The target was a domain of human RNA-binding protein 39, a splicing factor. The binding site lay mainly across two helices, with an adjoining loop and strand.

Target sequence: MIDNLTPEERDARTVFCMQLAARIRPRDLEEFFSTVGKVRDVRMISDRNSRRSKGIAYVEFVDVSSVPLAIGLTGQRVLGVPIIVQASQAEKNRAAA

Starting design, a 68-residue helical minibinder: SDEEEEREVRRFARRVVEEARKYFGVERAEEEVKRLYRNLKKRSAFLGYSPRFLKRFKRIAKEFLEEQ

Here is the predicted structure of the unmutated complex.
């Protein structure tokens, strides 16, 4: 039952990551974000016309309580590059506008 | 530099404490920040956090948690 989350519930457990290092892998993000809670999924966003990452990803946590602390990790470095972390709902609201 | 690291740790600790208080409330924020500290320490070699960085984080976060 808890594995059948609504889109809103999944979104509440998800952060949007920007400014990612070019060589970053999903495991790097999982390891980094495990400091704030258990990671359920990492989805890297790739440029469809290029083999390079767009420097963005979504990270979904098992618990919604991980999200505030994950946002608090903004500015910390992953592979030497400071990461920007935002609530996924805020990014979707910005994109919709 | 040592001054730059101090500024970085202060920003980091402030942001963490503010987010923790906002979401968890004042009473639980300390527990959640301590949990984060333990996880950072546990994974410090992989994440590249020096013992000095972590010690500063712990001290500064505690000071911020004790402020109104």
């Amino acid at each position: 039952m808890i594995d059948n989350l609504t889109p809103e519930e999944r979104d509440a457990r998800t952060v949007f990551c920007m400014q990612l290092a070019a060589r970053i892998r999903p495991r790097d993000l999982e390891e980094f974000f495990s400091t704030v809670g258990k990671v359920r999924d990492v989805r890297m966003i790739s440029d469809r016309n290029s083999r390079r990452s767009k420097g963005i990803a979504y990270v979904e946590f098992v618990d919604v309580s991980s999200v505030p602390l994950a946002i608090g990790l903004t500015g910390q470095r992953v592979l030497g590059v400071p990461i920007i972390v935002q609530a996924s709902q805020a990014e979707k609201n910005r994109a919709a506008a | 530099s040592d001054e730059e690291e101090e500024r970085e740790v202060r920003r980091f600790a402030r942001r963490v404490v503010e987010e923790a208080r906002k979401y968890f409330g004042v009473e639980r924020a300390e527990e959640e920040v301590k949990r984060l500290y333990r996880n950072l320490k546990k994974r410090s070699a992989f994440l590249g956090y020096s013992p000095r960085f972590l010690k500063r984080f712990k001290r500064i976060a505690k000071e911020f948690l004790e402020e109104q």

Every structure and outcome described here was computed, and none was measured. Each mutant was made from the best design so far and compared with it, and all swaps were in the binder.

## Mutant 1: R43→S + F53→W

R43, in the binder's second helix, formed a salt bridge with target E31 and lay against S34, while F53, in the third helix, only grazed target Q76. The paired swaps were predicted to diminish binding. Serine made just a faint contact with target T35, and tryptophan remained marginal at Q76. The loss of reach at position 43 was the likelier cause, although neither swap was tested alone.

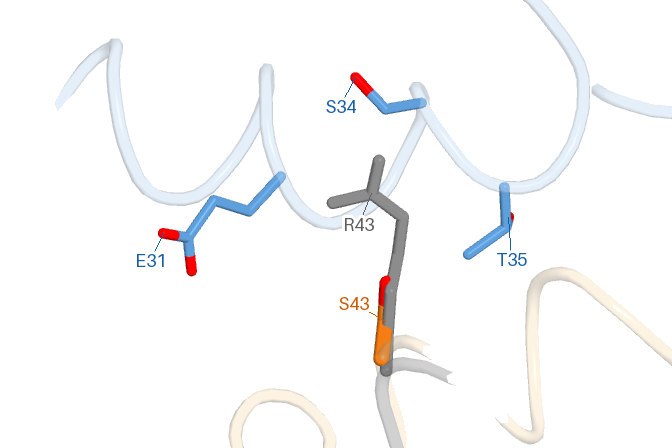
R43→S beside target E31, S34 and T35, with the old side chain in gray, the new one in orange and target residues in blue. Each close-up shows one of several predicted models, with close polar atoms joined by dashes; some don't hold up in repeat predictions, and the text doesn't count them.

## Mutant 2: Y49→E

Y49, in a binder loop, was hydrogen-bonded to target Q76. With glutamate there, predicted affinity decreased sharply. The shorter side chain hardly reached Q76, and binder R43 traded its salt bridge with target E31 for a hydrogen bond to S34. The tyrosine ring probably held a polar group at a distance that glutamate could not match.

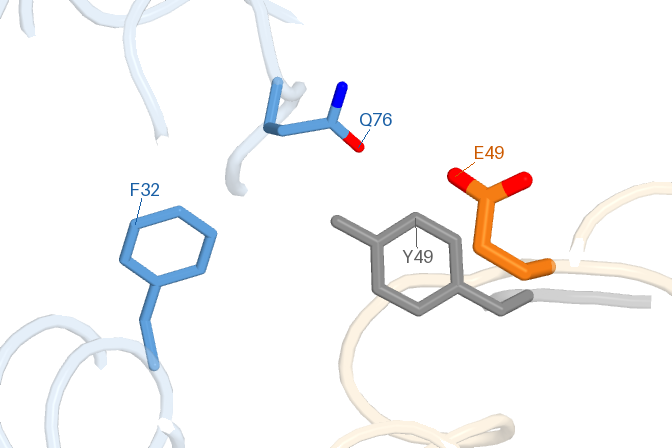
Y49→E with target F32 and Q76.

## Mutant 3: F12→L

F12, in the binder's first helix, rested against target L73 and Q76. Leucine was predicted to diminish binding. It touched the same residues, so the partners alone did not explain the result, but a smaller, branched side chain may have covered them less fully than the flat ring.

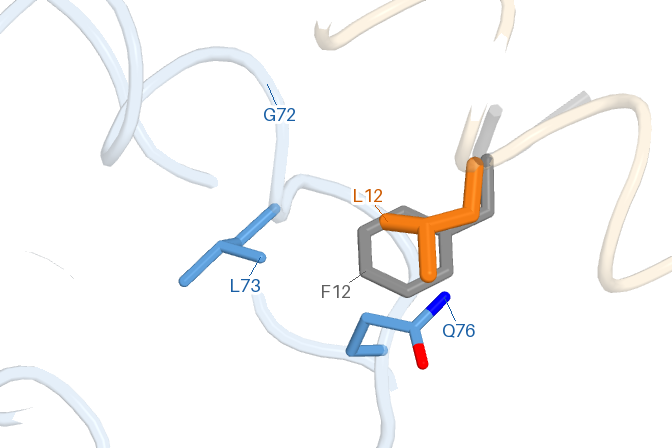
F12→L with target G72, L73 and Q76.

## Mutant 4: F12→Y

This swap added a hydroxyl to the binder ring that lay against target L73 and Q76. Predicted affinity decreased greatly, and the binder could no longer be placed reliably on the target. One possible reason was that the ring's tip had no room for a hydroxyl, or no partner to compensate for burying it.

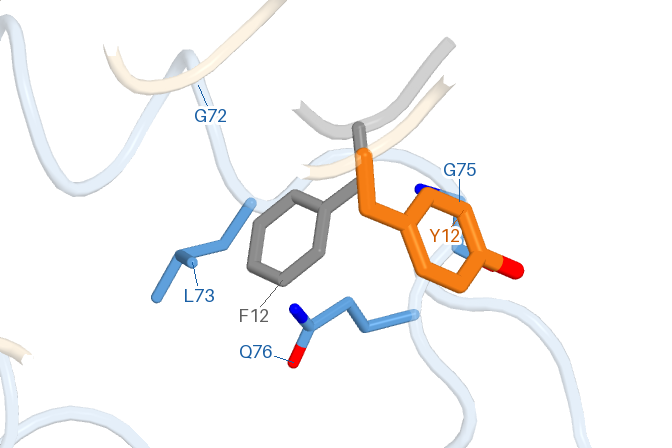
F12→Y with target G72, L73, G75 and Q76.

## Mutant 5: L40→S

L40, in the binder's second helix, sat against target T35. The swap to serine was predicted to diminish binding substantially. Serine scarcely reached T35, and binder L36 also lost contact with it, although binder F46 gained contacts with target D28 and F32. Threonine offers a methyl group as well as a hydroxyl, and the leucines probably gave it nonpolar cover that serine could not supply.

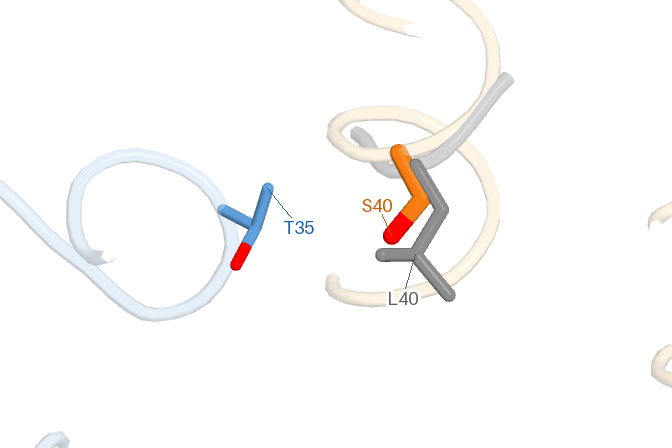
L40→S with target T35.

## Mutant 6: F24→L

F24, in the binder's first helix, contacted target S65 and L69. Leucine left predicted affinity essentially unchanged and was not retained. It kept S65 and touched target P68 in place of L69, while binder R28 gained a hydrogen bond to S65 and binder E32 settled against L69. These adjustments may have offset the loss of the ring.

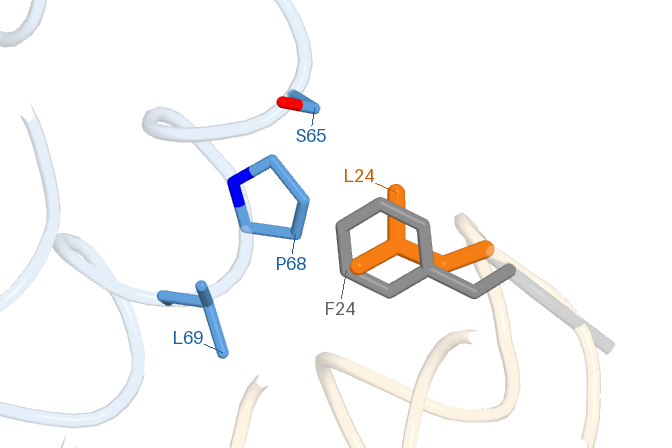
F24→L with target S65, P68 and L69.

## Mutant 7: F24→M

The same phenylalanine, next to target S65 and L69, was replaced by flexible methionine. Predicted binding stayed about level, and the starting design remained the best design so far. Methionine lay against target P68. Binder R28 again bonded to target S65 and binder R43 leaned on target E31, but binder R35 lost its hydrogen bond to the backbone of target V36. Position 24 appeared to accept nonpolar side chains of several shapes.

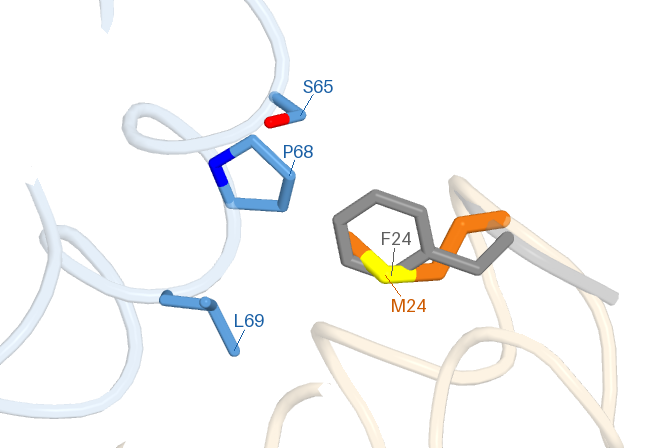
F24→M with target S65, P68 and L69.

## Mutant 8: R43→K

Binder R43, which paired with target E31 and touched S34, was changed to the other long, positively charged residue. Predicted affinity increased, and this mutant became the best design so far. Lysine formed a hydrogen bond to S34 and showed no salt bridge in this model. Its compact charged tip may have suited this polar patch better than arginine's broad one, while keeping the reach that serine lacked.

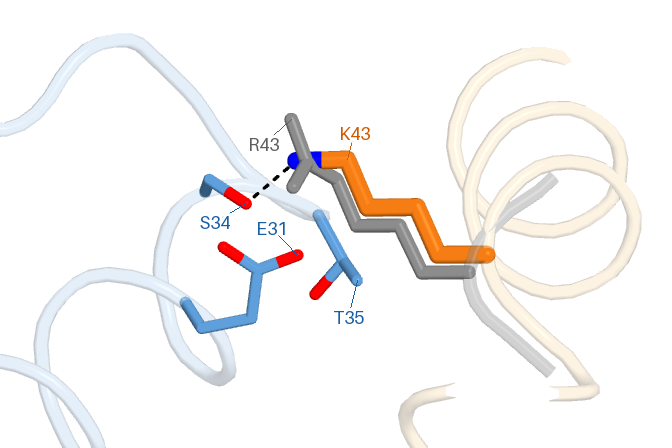
R43→K with target E31, S34 and T35.

## Mutant 9: F12→L

With K43 now in the binder, leucine again replaced the ring that contacted target L73 and Q76. The swap was predicted to diminish binding here too. Leucine kept both partners, but binder Y23 lost its contact with target S65. The repeated result suggested that the preference for phenylalanine held with either basic residue at position 43.

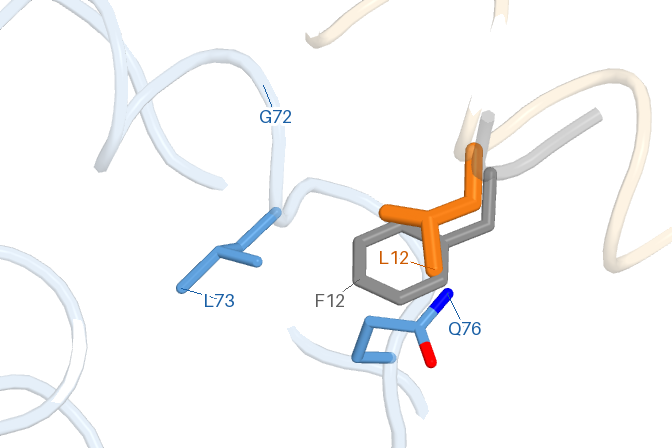
F12→L in the K43 binder, with target G72, L73 and Q76.

## Mutant 10: L40→N

Binder L40, lying against target T35, was exchanged for asparagine, a polar residue of similar size. Predicted affinity decreased steeply. Asparagine still touched T35 and even hydrogen-bonded to its backbone, but the binder shifted. Its F46 and L47 moved onto T35, and L47 also met target L73, while binder Y23, R35 and L36 lost their respective contacts with target S65, V36 and T35. As with serine, a polar group seemed a poor substitute for leucine's nonpolar surface, despite the added bond.

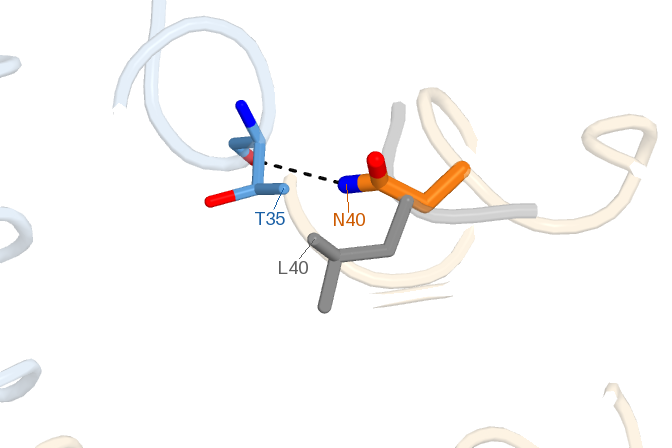
L40→N with target T35, the old binder overlaid on the new pose.

## Mutant 11: R15→M + E32→W

R15, in the binder's first helix, lay along target G72 and T74, and binder E32, in the second, just brushed target L69. Together the swaps were predicted to diminish binding severely. No dependable model of the complex emerged, so the new contacts were unknown. Losing arginine's fit, adding tryptophan's bulk, or both could have been responsible.

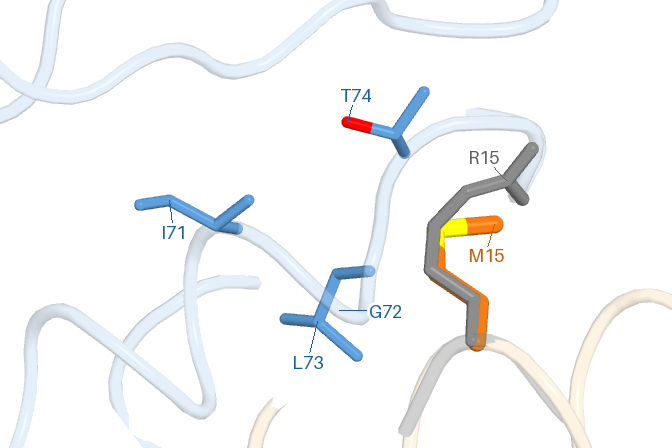
R15→M with target I71, G72, L73 and T74, the mutant overlaid on the earlier design's pose.

## Mutant 12: R35→V + L40→Y

In the binder's second helix, R35 hydrogen-bonded to the backbone of target V36, and L40 contacted target T35. Predicted affinity decreased by a wide margin, and the binder's placement became uncertain. A valine side chain cannot make arginine's hydrogen bond, and tyrosine may have been too large for leucine's space, but the two effects could not be separated.

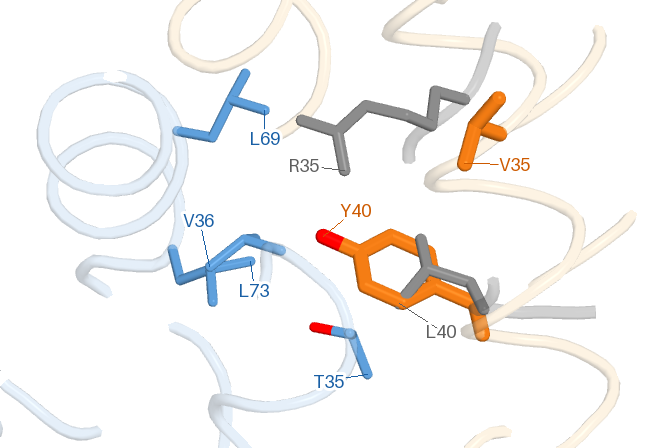
R35→V + L40→Y with target T35, V36, L69 and L73.

## Mutant 13: E19→Y

E19, in the binder's first helix, rested on target P68 and I71. Tyrosine was predicted to diminish binding. It contacted I71 and G72 but not P68, while binder V16 lost target G72 and binder Y23 lost target S65. The bulky ring probably crowded its neighbors away from a surface where glycine allows a helix to approach closely.

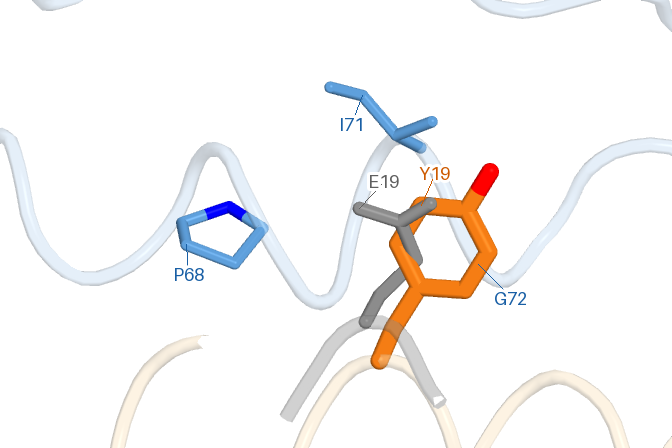
E19→Y with target P68, I71 and G72.

## Mutant 14: F12→S

Serine took the place of the binder ring that covered target L73 and Q76. A large decrease in predicted affinity followed. Serine hydrogen-bonded to Q76 but no longer touched L73. Binder E8 gained a salt bridge with target R77, and binder R35 lost its bond to target V36. The new polar contacts apparently could not make up for the missing nonpolar surface, which leucine had partly preserved.

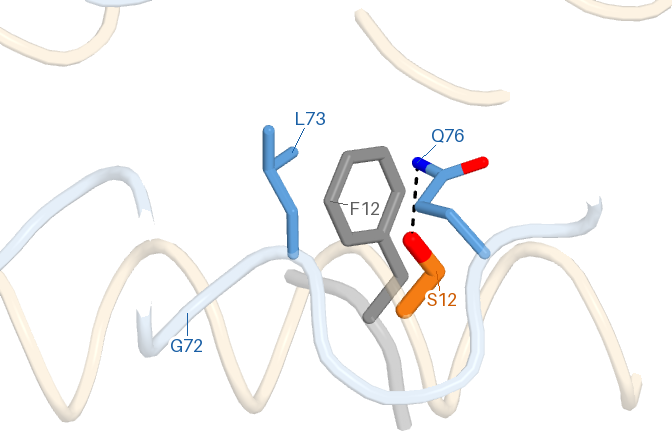
F12→S with target G72, L73 and Q76.

## Mutant 15: E19→Q + Q68→N

Binder E19 touched target P68 and I71, whereas Q68, the binder's last residue, had no lasting contact with the target. The pair was predicted to boost binding, and both swaps joined K43 in the best design so far. Q19 kept the same partners, and binder N68 likewise stayed out of the interface. Removing a charge beside nonpolar proline and isoleucine, without adding tyrosine's bulk, was a plausible reason, though no mutant isolated it.

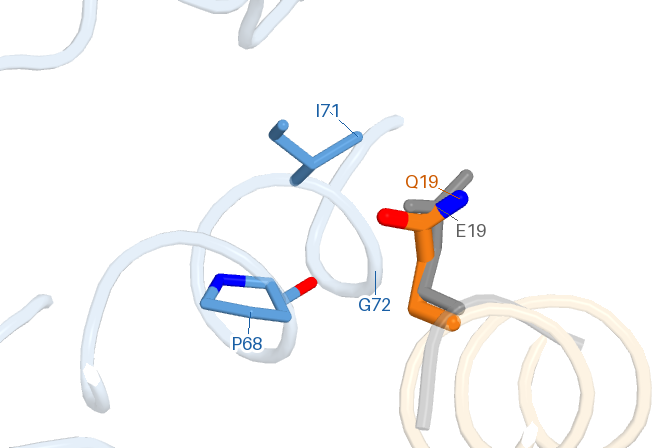
E19→Q with target P68, I71 and G72.

## Mutant 16: F46→I + R52→S

F46, in the binder's second helix, leaned on target E31, while R52, in the third, made no consistent target contact. Predicted affinity increased, and both swaps were carried forward. Isoleucine kept the E31 contact, binder L47 now reached E31 as well, and S52 remained uninvolved. The smaller residue at position 46 may have let its neighbor settle closer, but an indirect effect of removing the arginine was also possible.

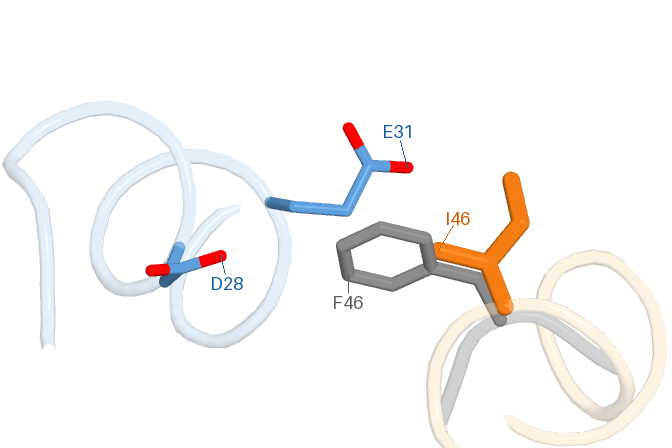
F46→I with target D28 and E31.

## Mutant 17: F12→Y + L47→M

Binder F12 contacted target L73 and Q76, and L47, in the second helix, contacted target E31 and F32. The combination was predicted to diminish binding greatly and was not kept. The modelled complex was too uncertain for contacts to be assigned. Because F12→Y alone had behaved the same way, it probably sufficed to explain the loss, leaving methionine's effect unresolved.

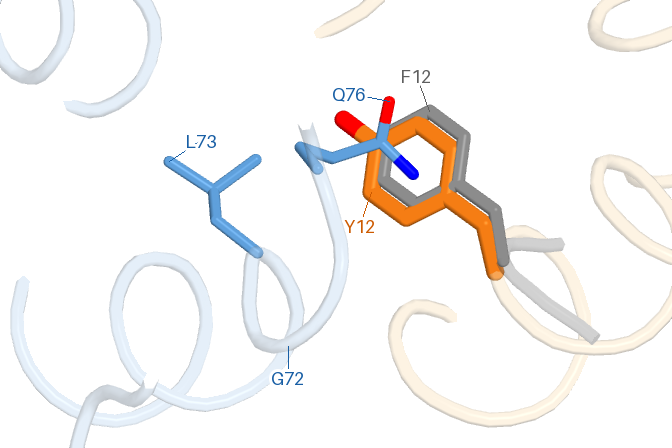
F12→Y with target G72, L73 and Q76.

## Final design and the target's preferences

The best design overall was mutant 16, which carried E19→Q + R43→K + F46→I + R52→S + Q68→N. Its predicted affinity was far higher than that of the starting design, and its interface was modelled with confidence.

Final sequence: SDEEEEREVRRFARRVVEQARKYFGVERAEEEVKRLYRNLKKKSAILGYSPSFLKRFKRIAKEFLEEN

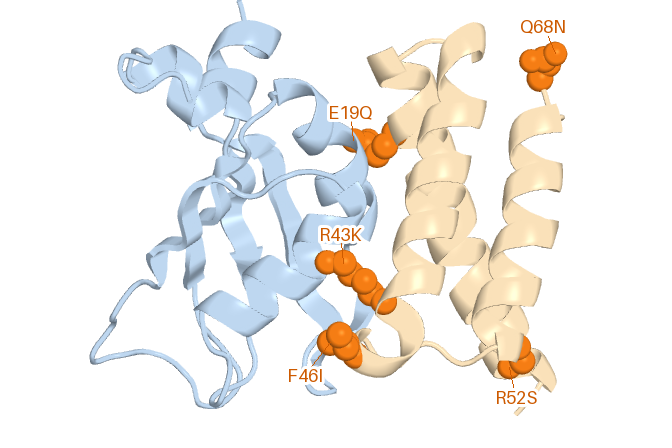
The whole final complex, with the target in pale blue, the binder in pale orange and side chains that differ from the start as orange spheres.

On the binder's first helix, the predictions favored phenylalanine at position 12, against target L73 and Q76, over leucine and especially over serine or tyrosine. Binder R15 and V16 covered target G72, with R15 also bonded to the backbone of T74. Glutamine, introduced in a paired swap, appeared to suit position 19, where in the final model it touched target P68 and I71 and hydrogen-bonded to the P68 backbone. Binder Y23 lay on target S65 and P68, and position 24 accepted phenylalanine, leucine or methionine.

On the second helix, the predictions favored leucine at position 40, surrounding target T35 together with binder L36 and N39. Binder R35 and N39 supplied hydrogen bonds to the target backbone. Lysine was preferred at position 43, where the final model showed both a salt bridge with target E31 and a hydrogen bond to S34. The binder's nonpolar I46 and L47 covered the patch at target E31 and F32, and tyrosine at loop position 49, bonded to target Q76, was strongly preferred to glutamate.

The predictions argued against polar replacements at binder positions 12 and 40, a bulky ring at 19 and a shorter, acidic side chain at 49. At positions 12 and 40 in particular, they favored keeping a well-fitted nonpolar contact over trading it for a new hydrogen bond.